A shallow patch of protein surface poses a mixed chemical problem: its apolar side chains lie among charged ones and exposed backbone, so a binder has to cover the former without stranding the polar groups. The patch here was formed mostly by the N-terminal strands and loops of the phosphatase-like domain of a beta-lactamase hydrolase-like protein from Betaproteobacteria. None of the binders was made or assayed, and all structures and binding effects are predictions.

Target sequence: MSQFKPVEDHVFIGPQPSPDDLENARQLGIKTVIDFRLPCETASPNETLVKRFGLDYIPIPVDKALPLERQIDDLDSAMQNKQGPFLLHCATGARAALLLALSRARQNGWTVEQTFAQAQTMGFDLRASPAFSSFVNQVISANTRPADKLIAPEGT

Starting nanobody, numbered sequentially along the chain: QVQLQESGGGLVQAGGSLRLSCAASGSDGDVRLMGWYRQAPGKQRELVAHSFKGGGTNYADSVKGRFTISRDNAKNTVYLQMNSLKPEDTAVYYCNAYITSPGGRFKAYWGQGTQVTVSS

Co-folded model of the target and the binder:
Amino acid sequence: MSQFKPVEDHVFIGPQPSPDDLENARQLGIKTVIDFRLPCETASPNETLVKRFGLDYIPIPVDKALPLERQIDDLDSAMQNKQGPFLLHCATGARAALLLALSRARQNGWTVEQTFAQAQTMGFDLRASPAFSSFVNQVISANTRPADKLIAPEGT
Amino acid sequence: QVQLQESGGGLVQAGGSLRLSCAASGSDGDVRLMGWYRQAPGKQRELVAHSFKGGGTNYADSVKGRFTISRDNAKNTVYLQMNSLKPEDTAVYYCNAYITSPGGRFKAYWGQGTQVTVSS
């Protein structure tokens, strides 16, 4: 049985896939694998292994202790520029859920609470990680500020 | 307990049409994905089509333009309209569903299969 969770249309999240899991991904019609592991976390699989199954491979390495907002941008770009369905994975799936939930939070204007609730529907309790919890707060706070706007508000 | 009930298989002449249906019953979970796979004798099981809860669909290249998947989320039922059938479409067609259980666990379920035979 596949360990991949269909968390939204065309998007699956899972732990690090075995070769058998990659064959299952191919049979599920997955076209692109996005891997959030650091290079030091794996003896395999890697780009060569994933491509043997006819799947595209995109690494977006994420340090669990220090996720970066640019990595959400990288996920958004990858999903815009590559064909789905997608498999998003790391060791357990938690980093994948973090970045996907925050991508959707920025797009939909979610609160911190809504962001955690959505990750929970994917099967991941982001509050259990102090680093992830802090990052969610940071990203949501930045999303509600017009910090980069050059046009001043109308005077009152 | 979850059960997937397929129907609509049978024998049809090349160029003909069939409509498969599959209802998922016995689940109190969220049915996120339903779809169809097929397996011909001596071949690997292959994806035919998926229908996601949000309305997204995905098709195997070999069936695009000929097959249409649809689903009724209220009835947890998926349909496969198969038009312009060819002898190479002959296979056992399996319904598949991915369901998130209330405890947050996720499970994949399979039907028993329904035979589709396309004669030339």

In the starting model, the binder's R32 and L33 (CDR1) lay against target P6, with L33 also reaching F12. In CDR2, F52 covered target D9, H10 and F12, while the backbone of G54, G55 and G56 hydrogen-bonded to D9. In CDR3, Y98 met target P6 and L28, and F106 ran along Q3 to P6.

Round 1 combined R32->E, F52->N and G54->K, and the predicted effect was to reduce binding sharply relative to the starting design. No reliable pose emerged. R32 had hydrogen-bonded to the backbone of target V7, F52 had covered F12, and G54 had bonded to D9. Any of these could have been disrupted, so the loss could not be assigned to one mutation.

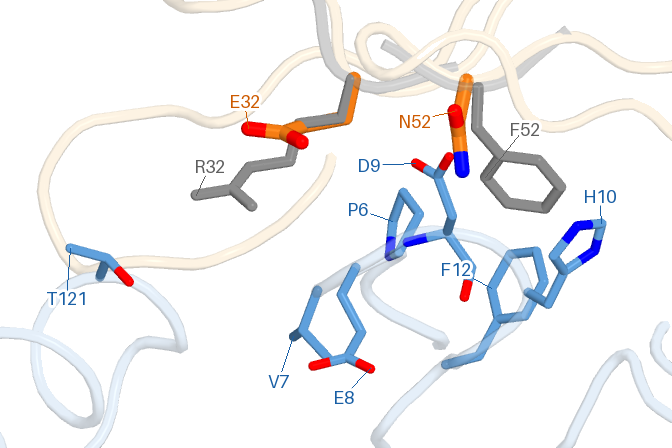
F52->N and R32->E laid onto the earlier pose near target P6, V7, D9 and F12, with old side chains gray, new ones orange and target residues blue. In every panel, a dashed line is a polar contact in that particular model; the text counts only contacts that most of the models share.

In round 2, modelling suggested that F52->Q alone greatly loosened binding compared with the starting design. The variant had no dependable placement on the target. A flexible, polar amide was probably a poor substitute for the flat ring that had rested on target D9, H10 and F12.

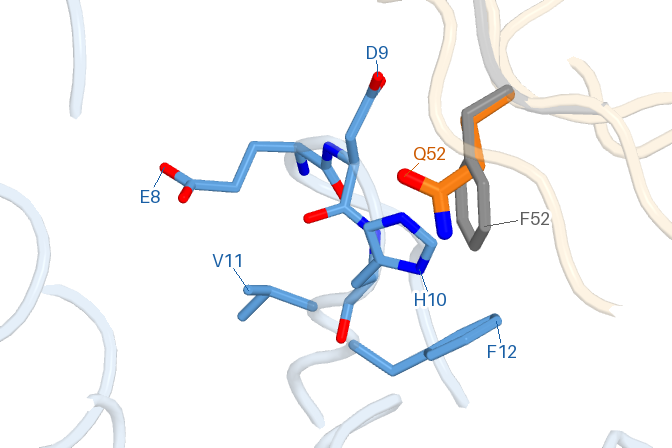
F52->Q laid onto the earlier pose, beside target D9, H10 and F12.

Round 3 tried Y109->S in CDR3, which the model suggested did not affect recognition of the target. Neither side chain made a lasting contact. Binder Y37 gained a hydrogen bond to the backbone of target Q27 without evident benefit, and the starting design was kept.

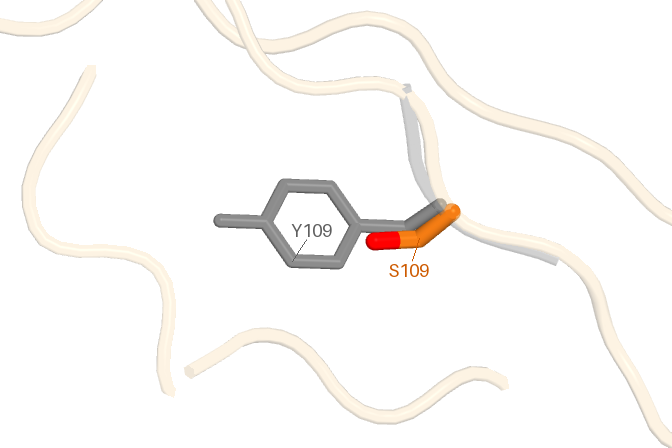
Y109->S, with no target residue near enough to draw.

With G54->N in round 4, the complex was expected to form far less readily than with the starting design. The model could not settle on a pose. G54 had bonded to target D9 through its backbone, and since glycine permits conformations that are costly for other residues, the added side chain may have distorted or crowded the loop.

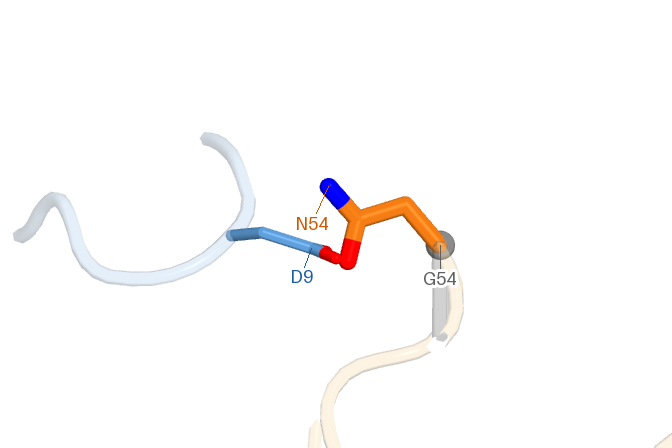
G54->N laid onto the earlier pose, next to target D9.

The round 5 variant carried R32->I, F52->Y and Y98->L, and was predicted to be much the weaker binder beside the starting design. Its position on the target was uncertain. Isoleucine removed the polar side chain near target V7, tyrosine added a hydroxyl to the ring facing H10 and F12, and leucine replaced the ring against P6 and L28. Their separate costs were unknown.

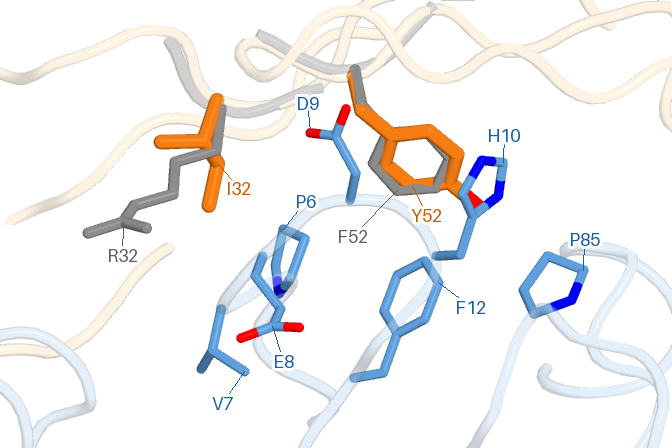
F52->Y and R32->I laid onto the earlier pose, among target P6, V7, D9, H10 and F12.

The computed effect of N58->R in round 6 was a steep reduction in binding from the starting design. No trustworthy pose was found. The compact asparagine in CDR2 had rested against target P85. Arginine may have been too long for that spot, or its charge may have been unwelcome near target K31.

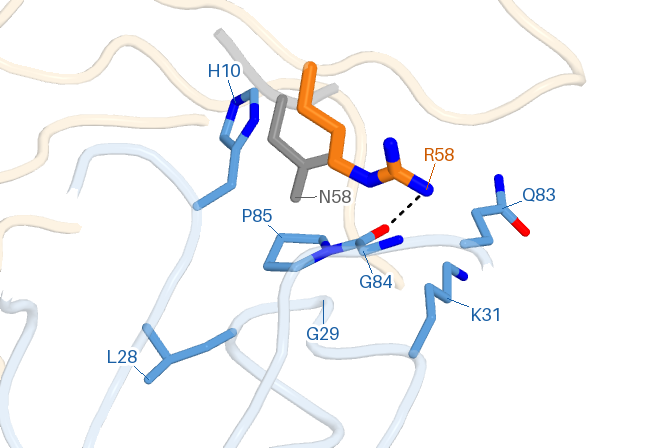
N58->R with target H10, L28, K31 and P85.

In round 7, the modelled complex suggested that Y98->F, F106->W and A108->E together tightened binding, and this variant replaced the starting design as the best design so far. F98 kept the contacts with target P6 and L28 and added S2. W106 lay along target S2 to K5, where phenylalanine had spanned Q3 to P6. E108 hydrogen-bonded to the backbone of S2, whereas alanine had made no steady contact. All three CDR3 mutations thus engaged the target's N-terminus, which plausibly explained the gain, although none could be credited alone.

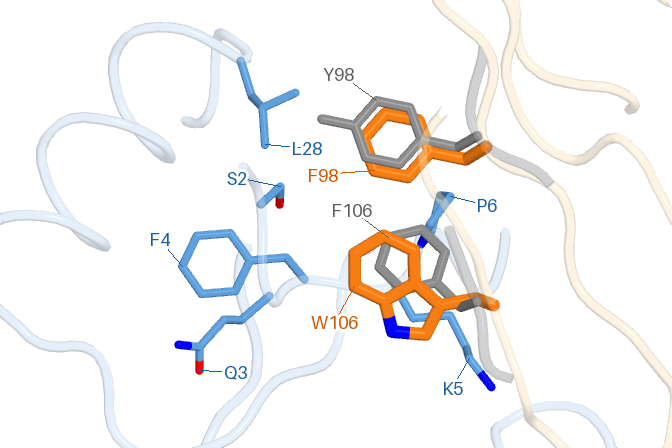
F106->W and Y98->F beside target S2 to P6 and L28.

Round 8 introduced G56->D, which the model suggested severely hindered recognition compared with the best design so far. D56 kept the backbone bond to target D9, packed against D9 and H10, and hydrogen-bonded to H10. However, it also set a negative charge close to D9, and neighbouring G55 lost its bond to that residue. Repulsion and a disturbed loop probably outweighed the added contacts.

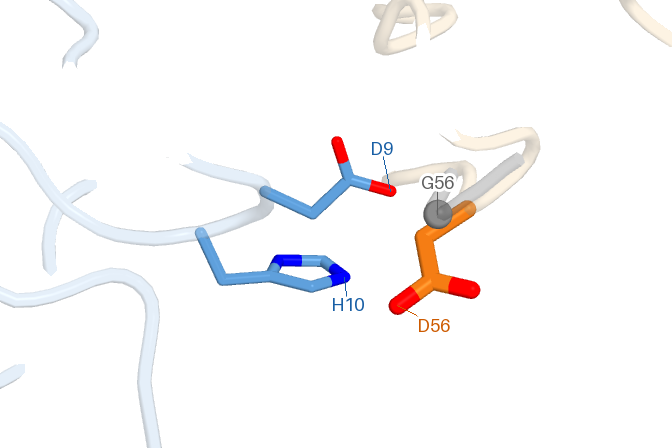
G56->D next to target D9 and H10.

With T100->R in round 9, the complex was predicted to form more readily, and the mutation was carried into a new best design so far. Threonine had touched target K5. The longer arginine reached T121 on a target helix, packing against it and hydrogen-bonding to its backbone. Binder W106 gave up target S2 and Q3 for P6 and V7, and G104 lost a backbone bond to K5. The gain may have come from the reach to the helix, the resettling of CDR3, or both.

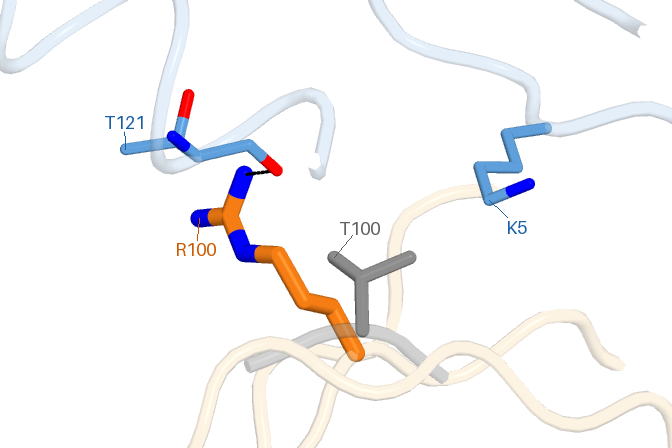
T100->R with target K5 and T121.

The round 10 variant added D30->I, R32->N and K53->L to the best design so far and was computed to be the weaker binder. Position 30 stayed clear of the target. R32 had by now only grazed target P6, V7 and E8, and N32 grazed just P6, while K53 and L53 both brushed D9. Binder H50 gained contact with target L28, but R100 lost its bond to T121 and W106 left V7. Removing positive charges near the acidic E8 and D9 may have contributed.

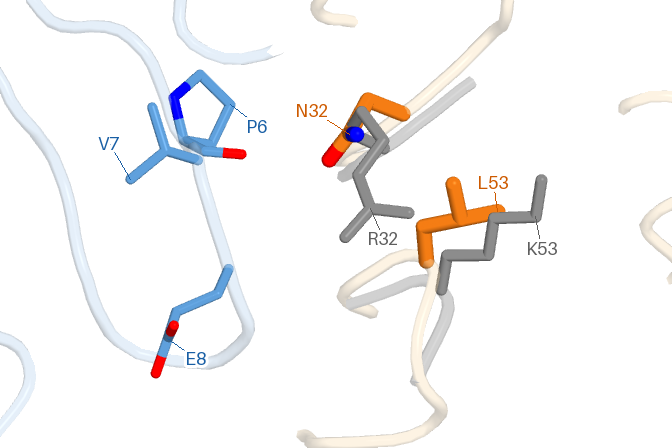
R32->N and K53->L, with target P6, V7 and E8.

Round 11 isolated R32->N, whose predicted effect was to reduce binding heavily against the best design so far. Again the light contacts with target V7 and E8 disappeared, and binder W106 lost V7. Arginine may have attracted E8 or supported CDR3. The contacts did not explain why this mutation cost more alone than it had in round 10.

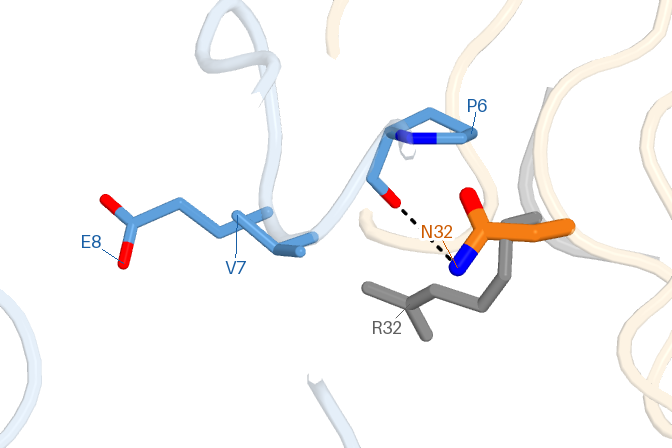
R32->N beside target P6, V7 and E8.

In round 12, the modelled complex suggested that P102->A did not change binding, and the best design so far stood. Neither residue held a contact with the target, and this part of CDR3 apparently did not need the rigidity of proline.

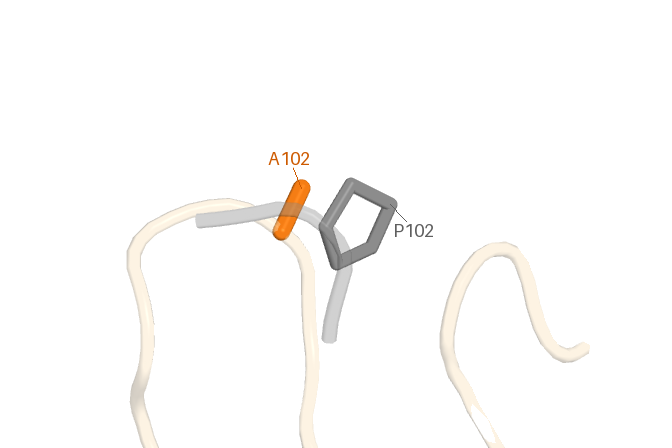
P102->A, with no target residue within drawing range.

Round 13 brought G56->Q, T57->R and R100->K together, and the model suggested that they strongly hindered recognition relative to the best design so far. No convincing pose remained. Previously G56 had bonded to target D9, T57 had skimmed H10, and R100 had engaged T121. Crowding of the glycine loop was a plausible cause, but the other two mutations could not be excluded.

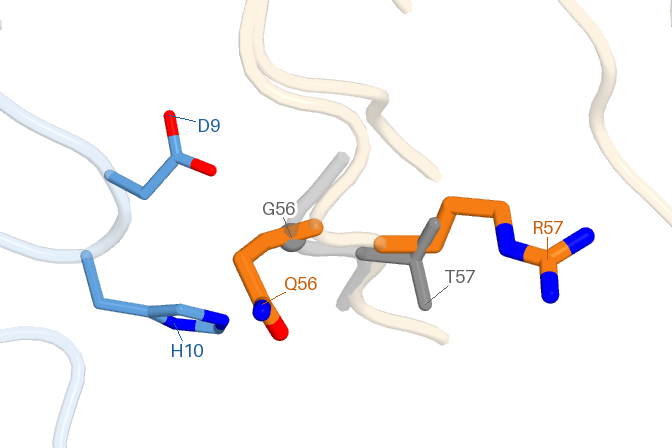
G56->Q and T57->R near target D9 and H10.

With R100->F in round 14, the complex was expected to form about as readily as with the best design so far, which kept its arginine. Phenylalanine could not hydrogen-bond to target T121, but packed against it and G123. Meanwhile binder R32 picked up a bond to the T121 backbone, and H50 met target L28. Reach and packing at position 100 therefore seemed to matter more than charge, though these other contacts may have compensated.

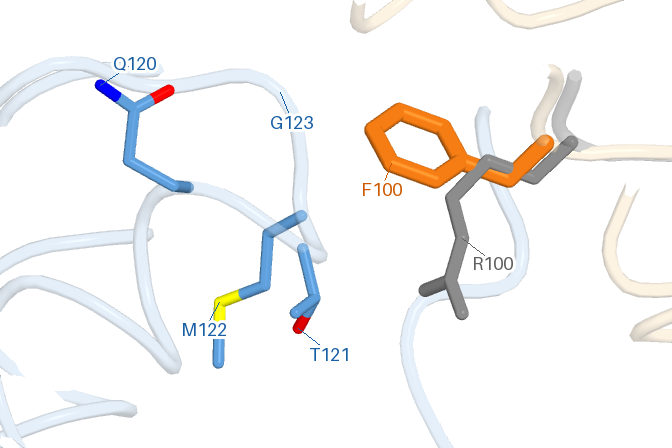
R100->F beside target Q120, T121, M122 and G123.

The round 15 variant, K53->L alone, was predicted to bind more weakly than the best design so far. Both side chains made only glancing contact with target D9, and binder E108 gained contact with target M1, so the contacts offered no clear explanation. Lysine may have supplied a longer-range attraction to D9 that leucine could not.

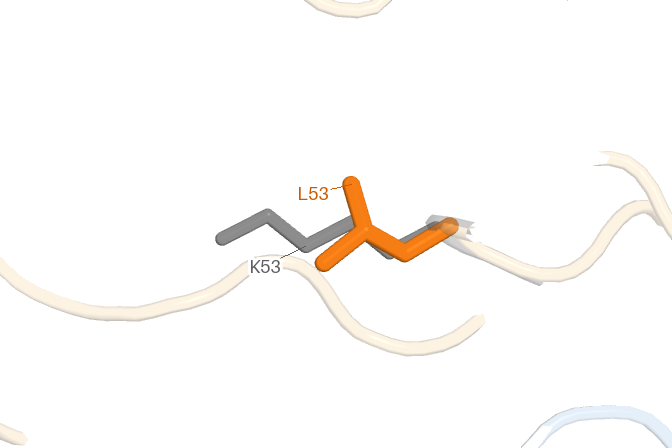
K53->L, with no target residue close enough to appear.

Round 16 returned to G56->D, now in the design carrying R100, and the computed effect was a large reduction in binding from the best design so far. D56 again kept its backbone bond to target D9 and packed against D9 and H10, while binder H50 gained contact with target L28. This time G55 did not lose its bond, leaving the like charge beside D9, or the loss of glycine itself, as the likelier cause in both rounds.

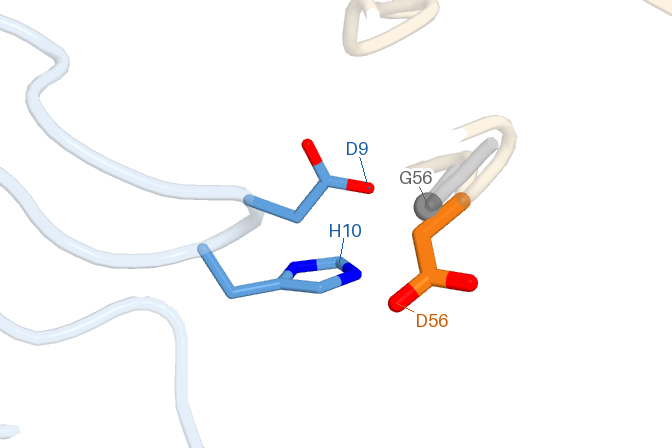
G56->D alongside target D9 and H10.

The best design overall came from round 9 and carried Y98->F, T100->R, F106->W and A108->E. It was predicted to bind far better than the starting nanobody, with a confidently modelled interface.

Final sequence: QVQLQESGGGLVQAGGSLRLSCAASGSDGDVRLMGWYRQAPGKQRELVAHSFKGGGTNYADSVKGRFTISRDNAKNTVYLQMNSLKPEDTAVYYCNAFIRSPGGRWKEYWGQGTQVTVSS

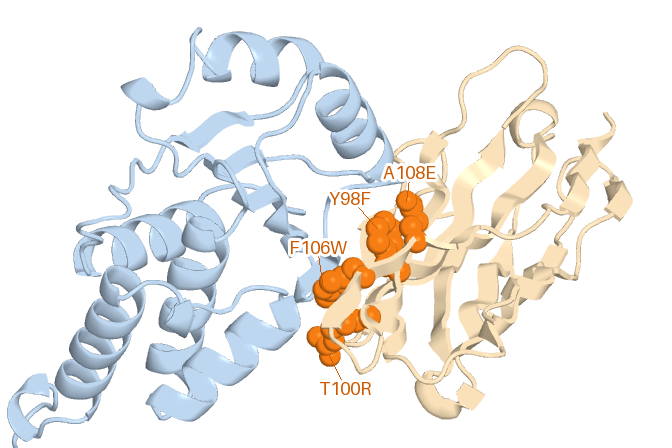
The final complex, with the target pale blue, the binder pale orange and the side chains that differ from the start as orange spheres.

For this target, the predictions favored keeping CDR2 intact: phenylalanine at binder position 52 over target H10 and F12, glycines at 54 to 56 offering their backbone to D9, and the compact N58 against P85. They also favored the basic R32 and K53 near target E8 and D9, despite their slight contacts. L33, never varied, covered target P6 and F12.

In CDR3, they favored F98, W106 and E108 as a set, with the rings against target P6, L28 and the N-terminal strand and the carboxylate near the S2 backbone. Position 100 suited a large side chain able to reach target T121, either arginine or phenylalanine, while 102 and 109 tolerated the smaller residues tried. The changes to avoid, by these predictions, were an amide in place of the F52 ring, side chains at 54 or 56 (notably an acid beside target D9), arginine at 58, and loss of the basic residues at 32 or 53.